# Mutations in a minibinder against muconolactone Delta-isomerase

The surface covered by the binder consisted of one exposed helix of the target, the proline-containing stretch that follows it, and an adjoining patch from nearer the N terminus. The target was muconolactone Delta-isomerase from the Bacteroidota/Chlorobiota group, and the binder was a 92-residue miniprotein. All structures and outcomes described here were computed, and none was measured.

Target sequence: MNCIQAILTIDIDNLPANFQEIIKEEQAKIAQWKEEGILENFFLRQSKNGAVIIFKNVSQEQVETHMTTLPLYPLRKSIEYFPLIKQF

Starting binder sequence: SKEEKREEPVKLAEGMLEEFLGRAKNLEEEGSIKEAVIVAEALLNYLKRTLAELEKEGEEAKEQVERIKEMIKVAEEAYEKYKRLLKEAENQ

The predicted pose of the binder on its target:
Amino acid sequence: MNCIQAILTIDIDNLPANFQEIIKEEQAKIAQWKEEGILENFFLRQSKNGAVIIFKNVSQEQVETHMTTLPLYPLRKSIEYFPLIKQF
Amino acid sequence: SKEEKREEPVKLAEGMLEEFLGRAKNLEEEGSIKEAVIVAEALLNYLKRTLAELEKEGEEAKEQVERIKEMIKVAEEAYEKYKRLLKEAENQ
Repeated sequence: MNCIQAILTIDIDNLPANFQEIIKEEQAKIAQWKEEGILENFFLRQSKNGAVIIFKNVSQEQVETHMTTLPLYPLRKSIEYFPLIKQF
Repeated sequence: SKEEKREEPVKLAEGMLEEFLGRAKNLEEEGSIKEAVIVAEALLNYLKRTLAELEKEGEEAKEQVERIKEMIKVAEEAYEKYKRLLKEAENQ
């Protein structure tokens, strides 16, 4: 199965006052992707400054588009994309 | 400063407007109309969230509020354009 790994890094030094509200909306977006069948896995990074999101059934262009809909996207420091071939 | 705190979200919004409209235009040129709609809607949602936060500050943020409202008009026009293009493409 072909997947796209998106590695999100957030600028946590300048969090907005409504960050908790943004996190709730973020979780809702992730749940939506699972329901749509494009989410393979979702991880919070142990560094506490981002996430790893594994997409399936979508192109990298579509992944890049979906990432723009994350409520945290304006606070991104970086997003890295890695095409993957799922083995198991 | 208080003025700097009110200006930061406006500068971020200006950057998002330029970035997202540019991304949507590139997607349109590639024929990826569905993705262009998604990006335009995301931009509109970000701008509306920014507006709501600035409005909580009342009259002191009035200038910033008006600038965000202008950006929202631009984003709404783009969003409506891409929705029309998508509807036309799906009717083919």

Helices 1 and 2 of the binder lay across the target helix bearing E61, T65, T68 and T69. Binder helix 1 also reached target Y73, P74 and R76, while helix 2 extended toward target N18, E21 and E25. Each mutant was made from the running best, initially the starting design, and compared with it.

## 1. L12->Y

Binder L12, in helix 1, rested against target P74 and was replaced by tyrosine. The prediction for L12->Y was that binding went down, and leucine was kept. Y12 still touched P74 and added a hydrogen bond to its backbone. The contacts did not explain the loss, although the rigid ring may have fitted less comfortably than leucine.

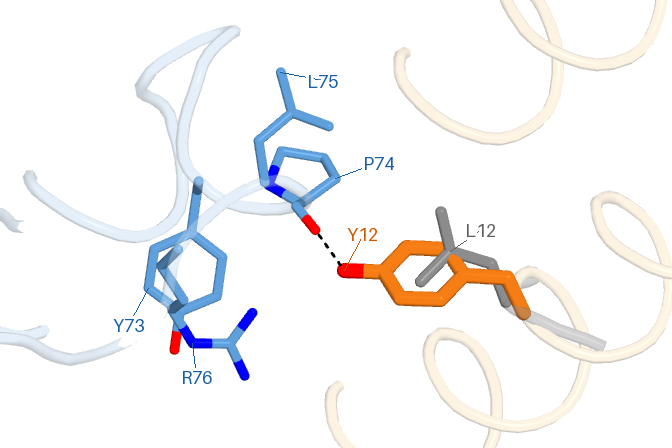
L12->Y beside target Y73, P74, L75 and R76, with the old side chain in gray, the new one in orange and target residues in blue. In every panel, a dashed line is a polar contact in that particular model; the text counts only contacts that most of the models share.

## 2. E19->Y

Binder E19, in helix 1, formed a hydrogen bond with target Y73 and a salt bridge with target R76. With E19->Y, the predicted affinity fell sharply, and the mutation was dropped. The mutant could not be placed reliably on the target. Tyrosine is bulky and uncharged, so it probably could not replace the carboxylate that engaged these partners.

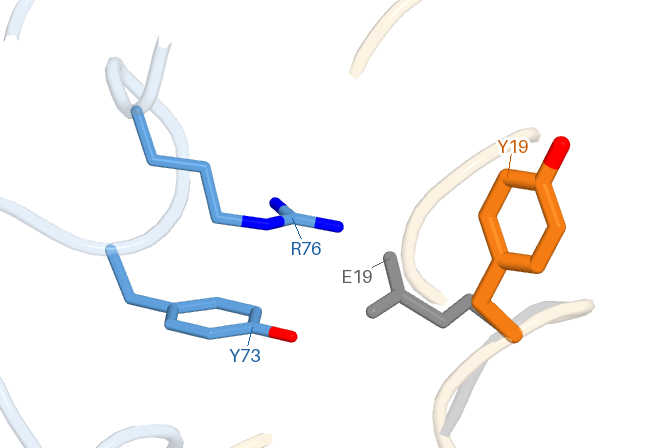
E19->Y overlaid on the earlier design's pose, with target Y73 and R76.

## 3. E19->D

Aspartate shortened binder E19 by one methylene while preserving the charge presented to target Y73 and R76. The E19->D mutant was predicted to bind far worse, and glutamate stayed. No dependable binding geometry emerged. Charge alone thus appeared insufficient, perhaps because the shorter side chain could not reach its partners.

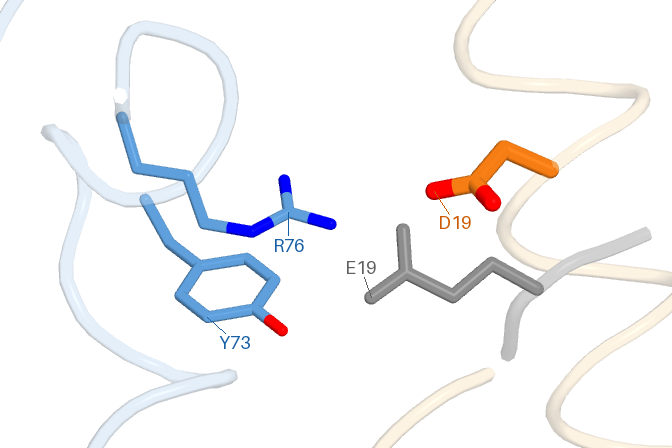
E19->D with target Y73 and R76.

## 4. L12->F

Phenylalanine, an aromatic residue with no polar side-chain group, replaced binder L12 against target P74. Predicted binding was down by a large margin, leaving the running best unchanged. F12 kept the P74 contact but lacked the backbone hydrogen bond made by tyrosine. That bond may have partly offset the cost of a ring in the tyrosine mutant.

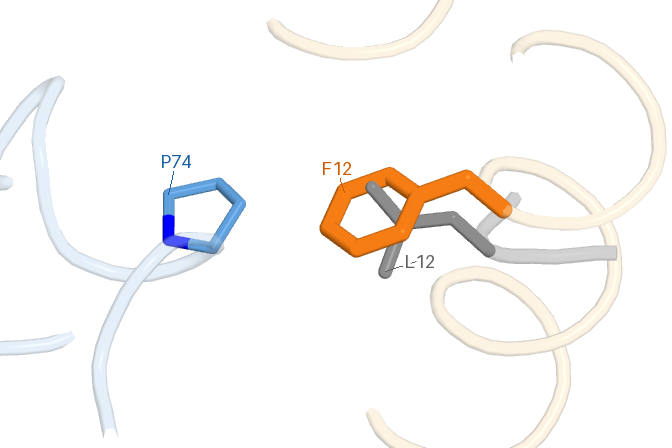
L12->F beside target P74.

## 5. E53->V

Binder E53, in helix 2, lay against target N18, with its negative charge near target E21. With E53->V, the computed affinity rose, and this mutant became the running best. V53 only grazed N18, so better packing was an unlikely cause. The gain more plausibly came from removing the repulsion with E21.

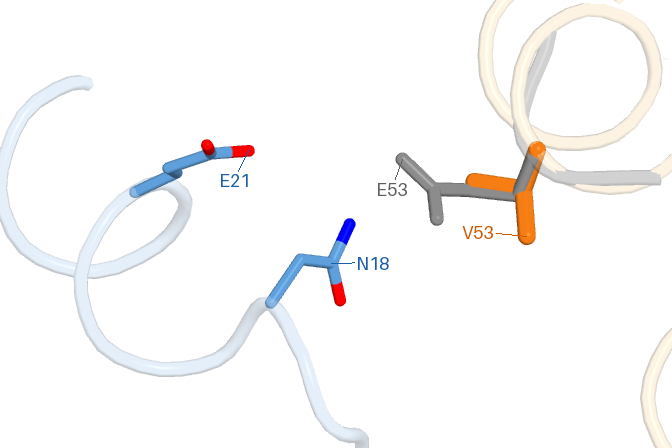
E53->V with target N18 and E21.

## 6. I38->Q

Binder I38, in helix 2, sat against target T65 and was changed to polar glutamine. The I38->Q mutant bound far worse in the prediction and was set aside. Q38 left T65 and only brushed target H66 and T69. Binder E19 gained packing against target Y73, but binder L27, S32 and E35 all lost their proximity to target E61. Isoleucine probably helped to seat this end of the binder.

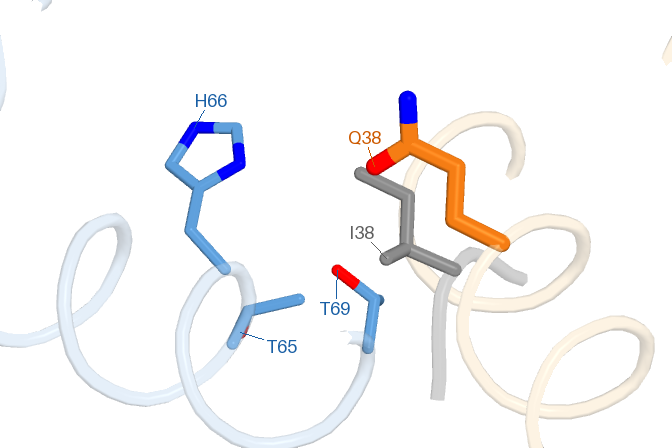
I38->Q with target T65, H66 and T69.

## 7. L27->H

Histidine replaced binder L27, which leaned on target E61 from helix 1. The calculation put binding steeply down, so leucine remained. H27 made a hydrogen bond to target T65, but the packing against E61 disappeared, as did the hydrogen bond from binder S32 to E61. The new polar contact apparently could not compensate for the disturbed fit around this glutamate.

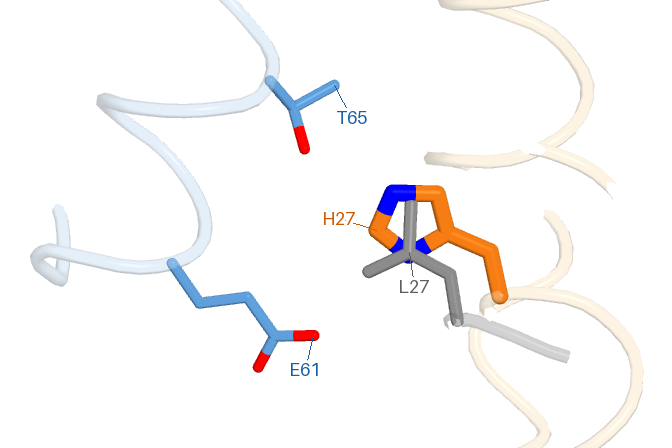
L27->H with target E61 and T65.

## 8. S32->K

Binder S32, in the loop between helices 1 and 2, donated a hydrogen bond to target E61. With S32->K, the modelled affinity fell, and serine was retained. K32 lay along E61 and formed a salt bridge with it, while binder L27 and E35 were no longer close to that residue. The charge was complementary, but a long side chain at this position may have displaced its neighbors from the target.

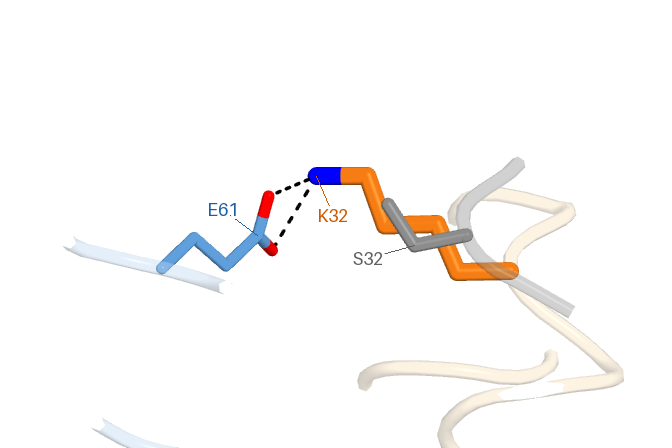
S32->K beside target E61.

## 9. E35->Q

In the running best, binder E35 of helix 2 touched target T65, hydrogen-bonded to target Q62 and sat near the like charge of target E61. The E35->Q mutant was predicted to bind about as well and was not carried forward. Q35 hydrogen-bonded to E61 and T65 and packed against E61, Q62 and T65. Relief of repulsion and the new bonds may have been offset by loss of the bond to Q62.

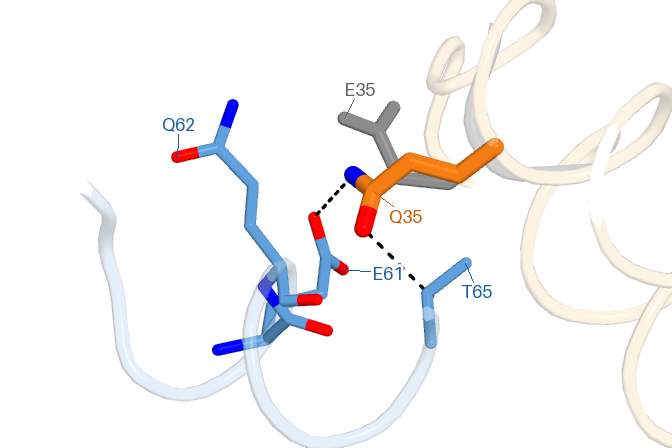
E35->Q with target E61, Q62 and T65.

## 10. L12->K

Flexible, positively charged lysine replaced binder L12 next to target P74. Binding was predicted to go down, and the running best stood. Like tyrosine, K12 touched P74 and hydrogen-bonded to its backbone, while binder E35 no longer lay near target E61. Every replacement at position 12 preserved the proline contact, so that contact alone could not account for the preference for leucine.

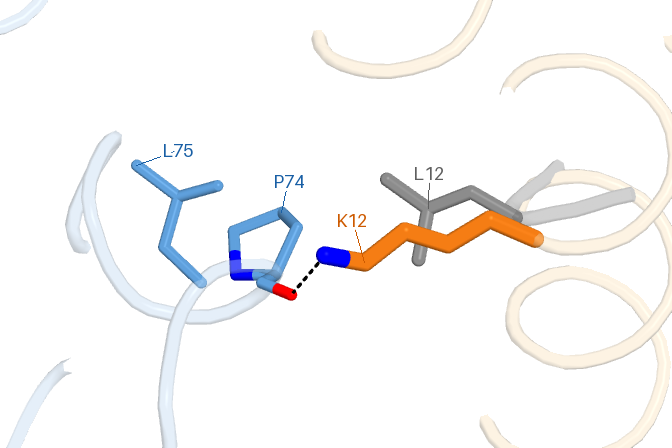
L12->K with target P74 and L75.

## 11. I38->L

Binder I38, which contacted target T65, was exchanged for its isomer leucine. With I38->L, the expected affinity dropped, and isoleucine was kept. L38 made only glancing contact with target H66 and T69. Binder R49 gained packing against target E25, but binder L27, S32 and E35 parted from target E61, as in the glutamine mutant. Hydrophobicity may have softened the loss, yet the fit against T65 seemed to depend on the beta-branched shape of isoleucine.

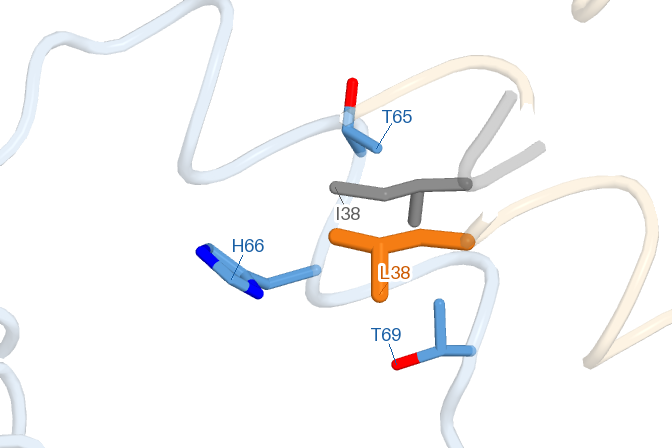
I38->L with target T65, H66 and T69.

## 12. F20->N

Binder F20, in helix 1, pressed against target T68 and Y73 and was changed to small, polar asparagine. The F20->N mutant was computed to bind much more weakly and was discarded. N20 scarcely reached T68 and missed Y73, and binder L27 and S32 lost their hold on target E61. Removing nonpolar bulk here probably loosened the interface well beyond the mutated site.

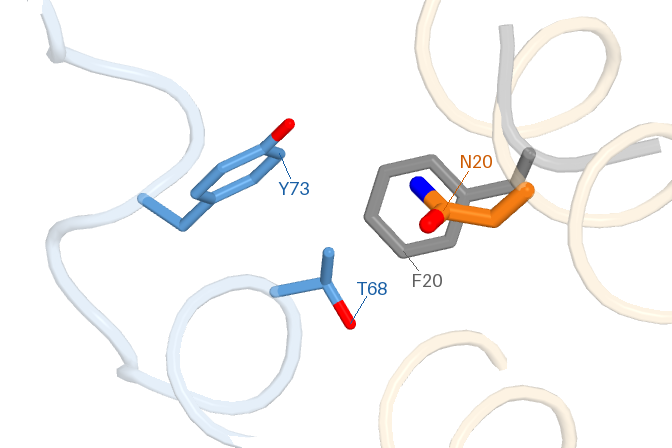
F20->N with target T68 and Y73.

## 13. E19->F

Phenylalanine replaced binder E19, the polar partner of target Y73 and R76. The prediction for E19->F was a large drop in binding, and the mutation was not kept. The arrangement of the complex was too uncertain for contacts to be assigned. An aromatic ring can in principle stack with tyrosine or arginine, but here it was apparently no substitute for the hydrogen bond and salt bridge.

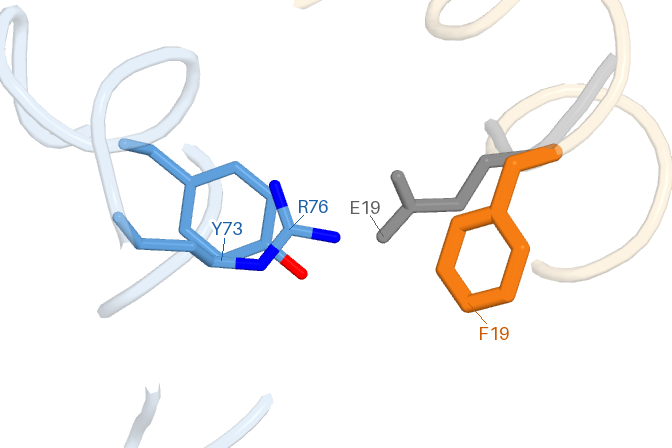
E19->F overlaid on the earlier design's pose, with target Y73 and R76.

## 14. A42->L

Binder A42, in helix 2, placed its methyl group against target T69. With A42->L, the predicted affinity fell greatly, so alanine stayed. The mutant had no well-defined position on the target. Alanine often occupies sites where helices approach closely, and leucine probably needed more room than this one offered.

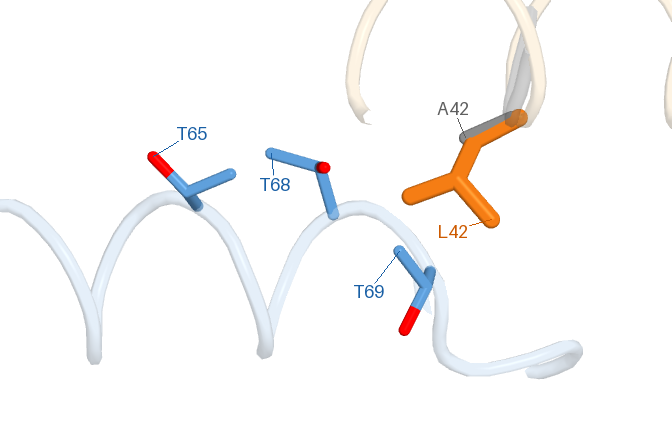
A42->L overlaid on the earlier design's pose, with target T65, T68 and T69.

## 15. E19->V

Short, nonpolar valine was introduced where binder E19 bonded to target Y73 and R76. The E19->V mutant was expected to bind far worse, and glutamate was retained. No trustworthy model of the complex resulted. Taken with the aspartate and aromatic mutants, this suggested that the position required both negative charge and the reach of glutamate.

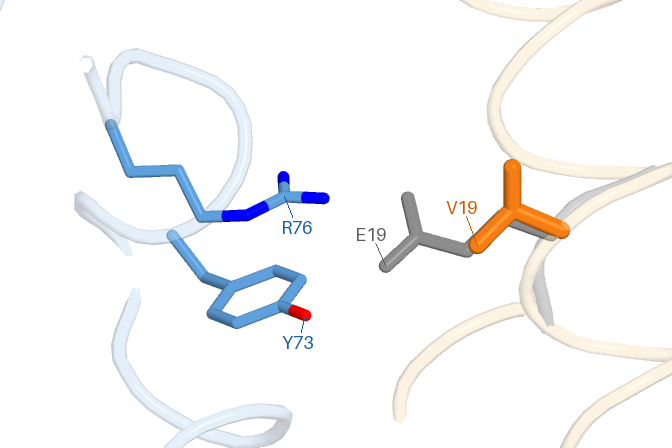
E19->V overlaid on the earlier design's pose, with target Y73 and R76.

## 16. E30->K

Binder E30, at the end of helix 1, held a negative charge near target E61, and lysine reversed that charge. Predicted binding went up, and E30->K joined E53->V in the running best. K30 formed a salt bridge with E61, so the likely cause was the conversion of a repulsion into an attraction. Unlike lysine at binder position 32, it reached E61 without costing neighboring contacts.

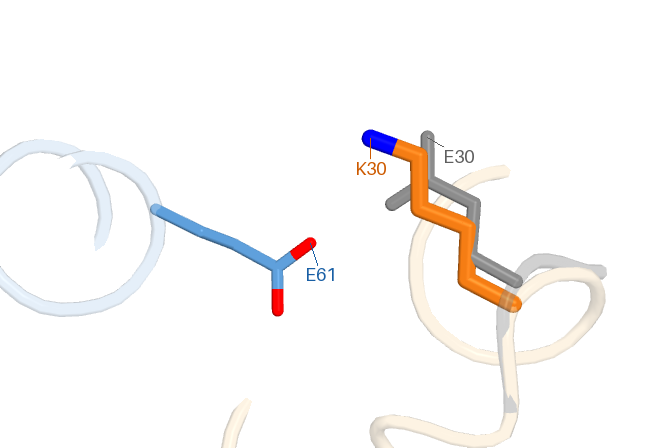
E30->K beside target E61.

## 17. V53->E

Binder V53, in light contact with target N18, was returned to glutamate, now in the presence of binder K30. With V53->E, the computed affinity stayed about where it was, and valine remained in the running best. E53 again lay against N18 and near the like charge of target E21. The contacts did not explain why this exchange had mattered earlier, and the benefit of valine may depend on the rest of the sequence.

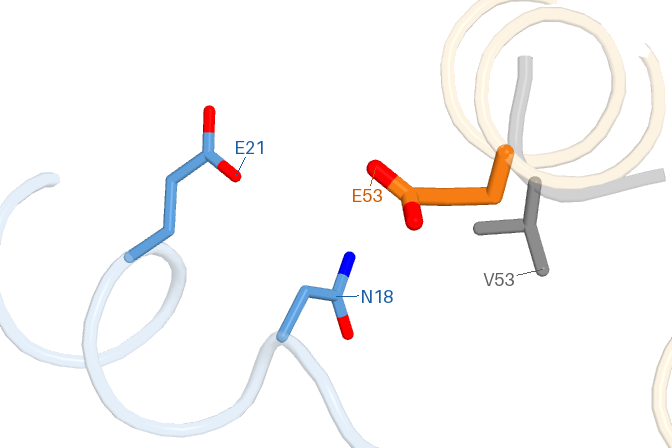
V53->E with target N18 and E21.

## 18. F20->L

Leucine, smaller but still hydrophobic, replaced the ring of binder F20 against target T68 and Y73. The F20->L mutant was predicted to bind better and became the running best. L20 kept the T68 contact and gave up Y73. Elsewhere, binder R23 gained a salt bridge with target E64, and binder R49 came to rest on target P71. Leucine may have let the helices settle more closely while supplying the nonpolar packing that asparagine lacked.

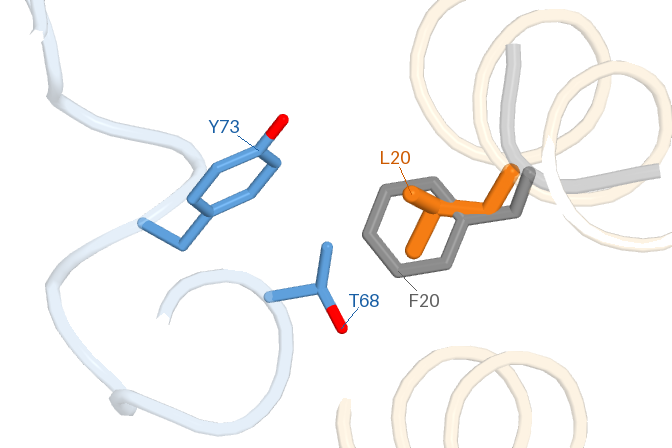
F20->L with target T68 and Y73.

## The resulting design and the preferences of the target

The best design overall carried F20->L, E30->K and E53->V. It was predicted to bind far better than the starting design, and its interface was modelled with confidence.

Final binder sequence: SKEEKREEPVKLAEGMLEELLGRAKNLEEKGSIKEAVIVAEALLNYLKRTLAVLEKEGEEAKEQVERIKEMIKVAEEAYEKYKRLLKEAENQ

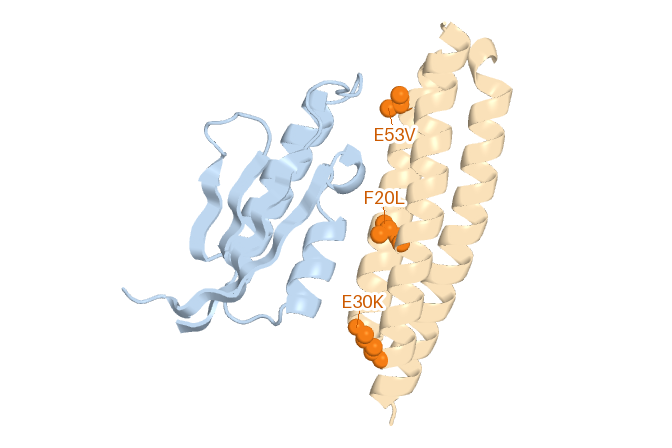
The whole final complex, with the target in pale blue, the binder in pale orange and the side chains that differ from the start as orange spheres.

Along the threonines of the target helix, the predictions favored nonpolar binder side chains of closely matched size and shape: beta-branched I38 against T65, medium-sized L20 against T68 and small A42 against T69. Beside these, they strongly favored binder E19 as the partner of target Y73 and R76. Around target E61, the preferred binder residues were L27 for packing, S32 for a hydrogen bond and K30 for a salt bridge.

Binder position 35 accepted glutamate or glutamine, and valine at position 53 was favored in only one of the two backgrounds tested. Leucine was preferred at position 12, although it was not among the contacting residues in the final complex. Binder M16 and Y46 covered target P74, while binder R23 and R49 paired with target E64 and E25, respectively, but their importance was not tested by mutation.

The predictions argued against shortening or neutralizing binder E19, adding bulk at positions 32 or 42, altering the branching at 38, and placing polar residues at 20, 27 or 38. A new hydrogen bond or salt bridge was not enough by itself to raise predicted affinity, and complementary charge was favored where it left the surrounding packing intact.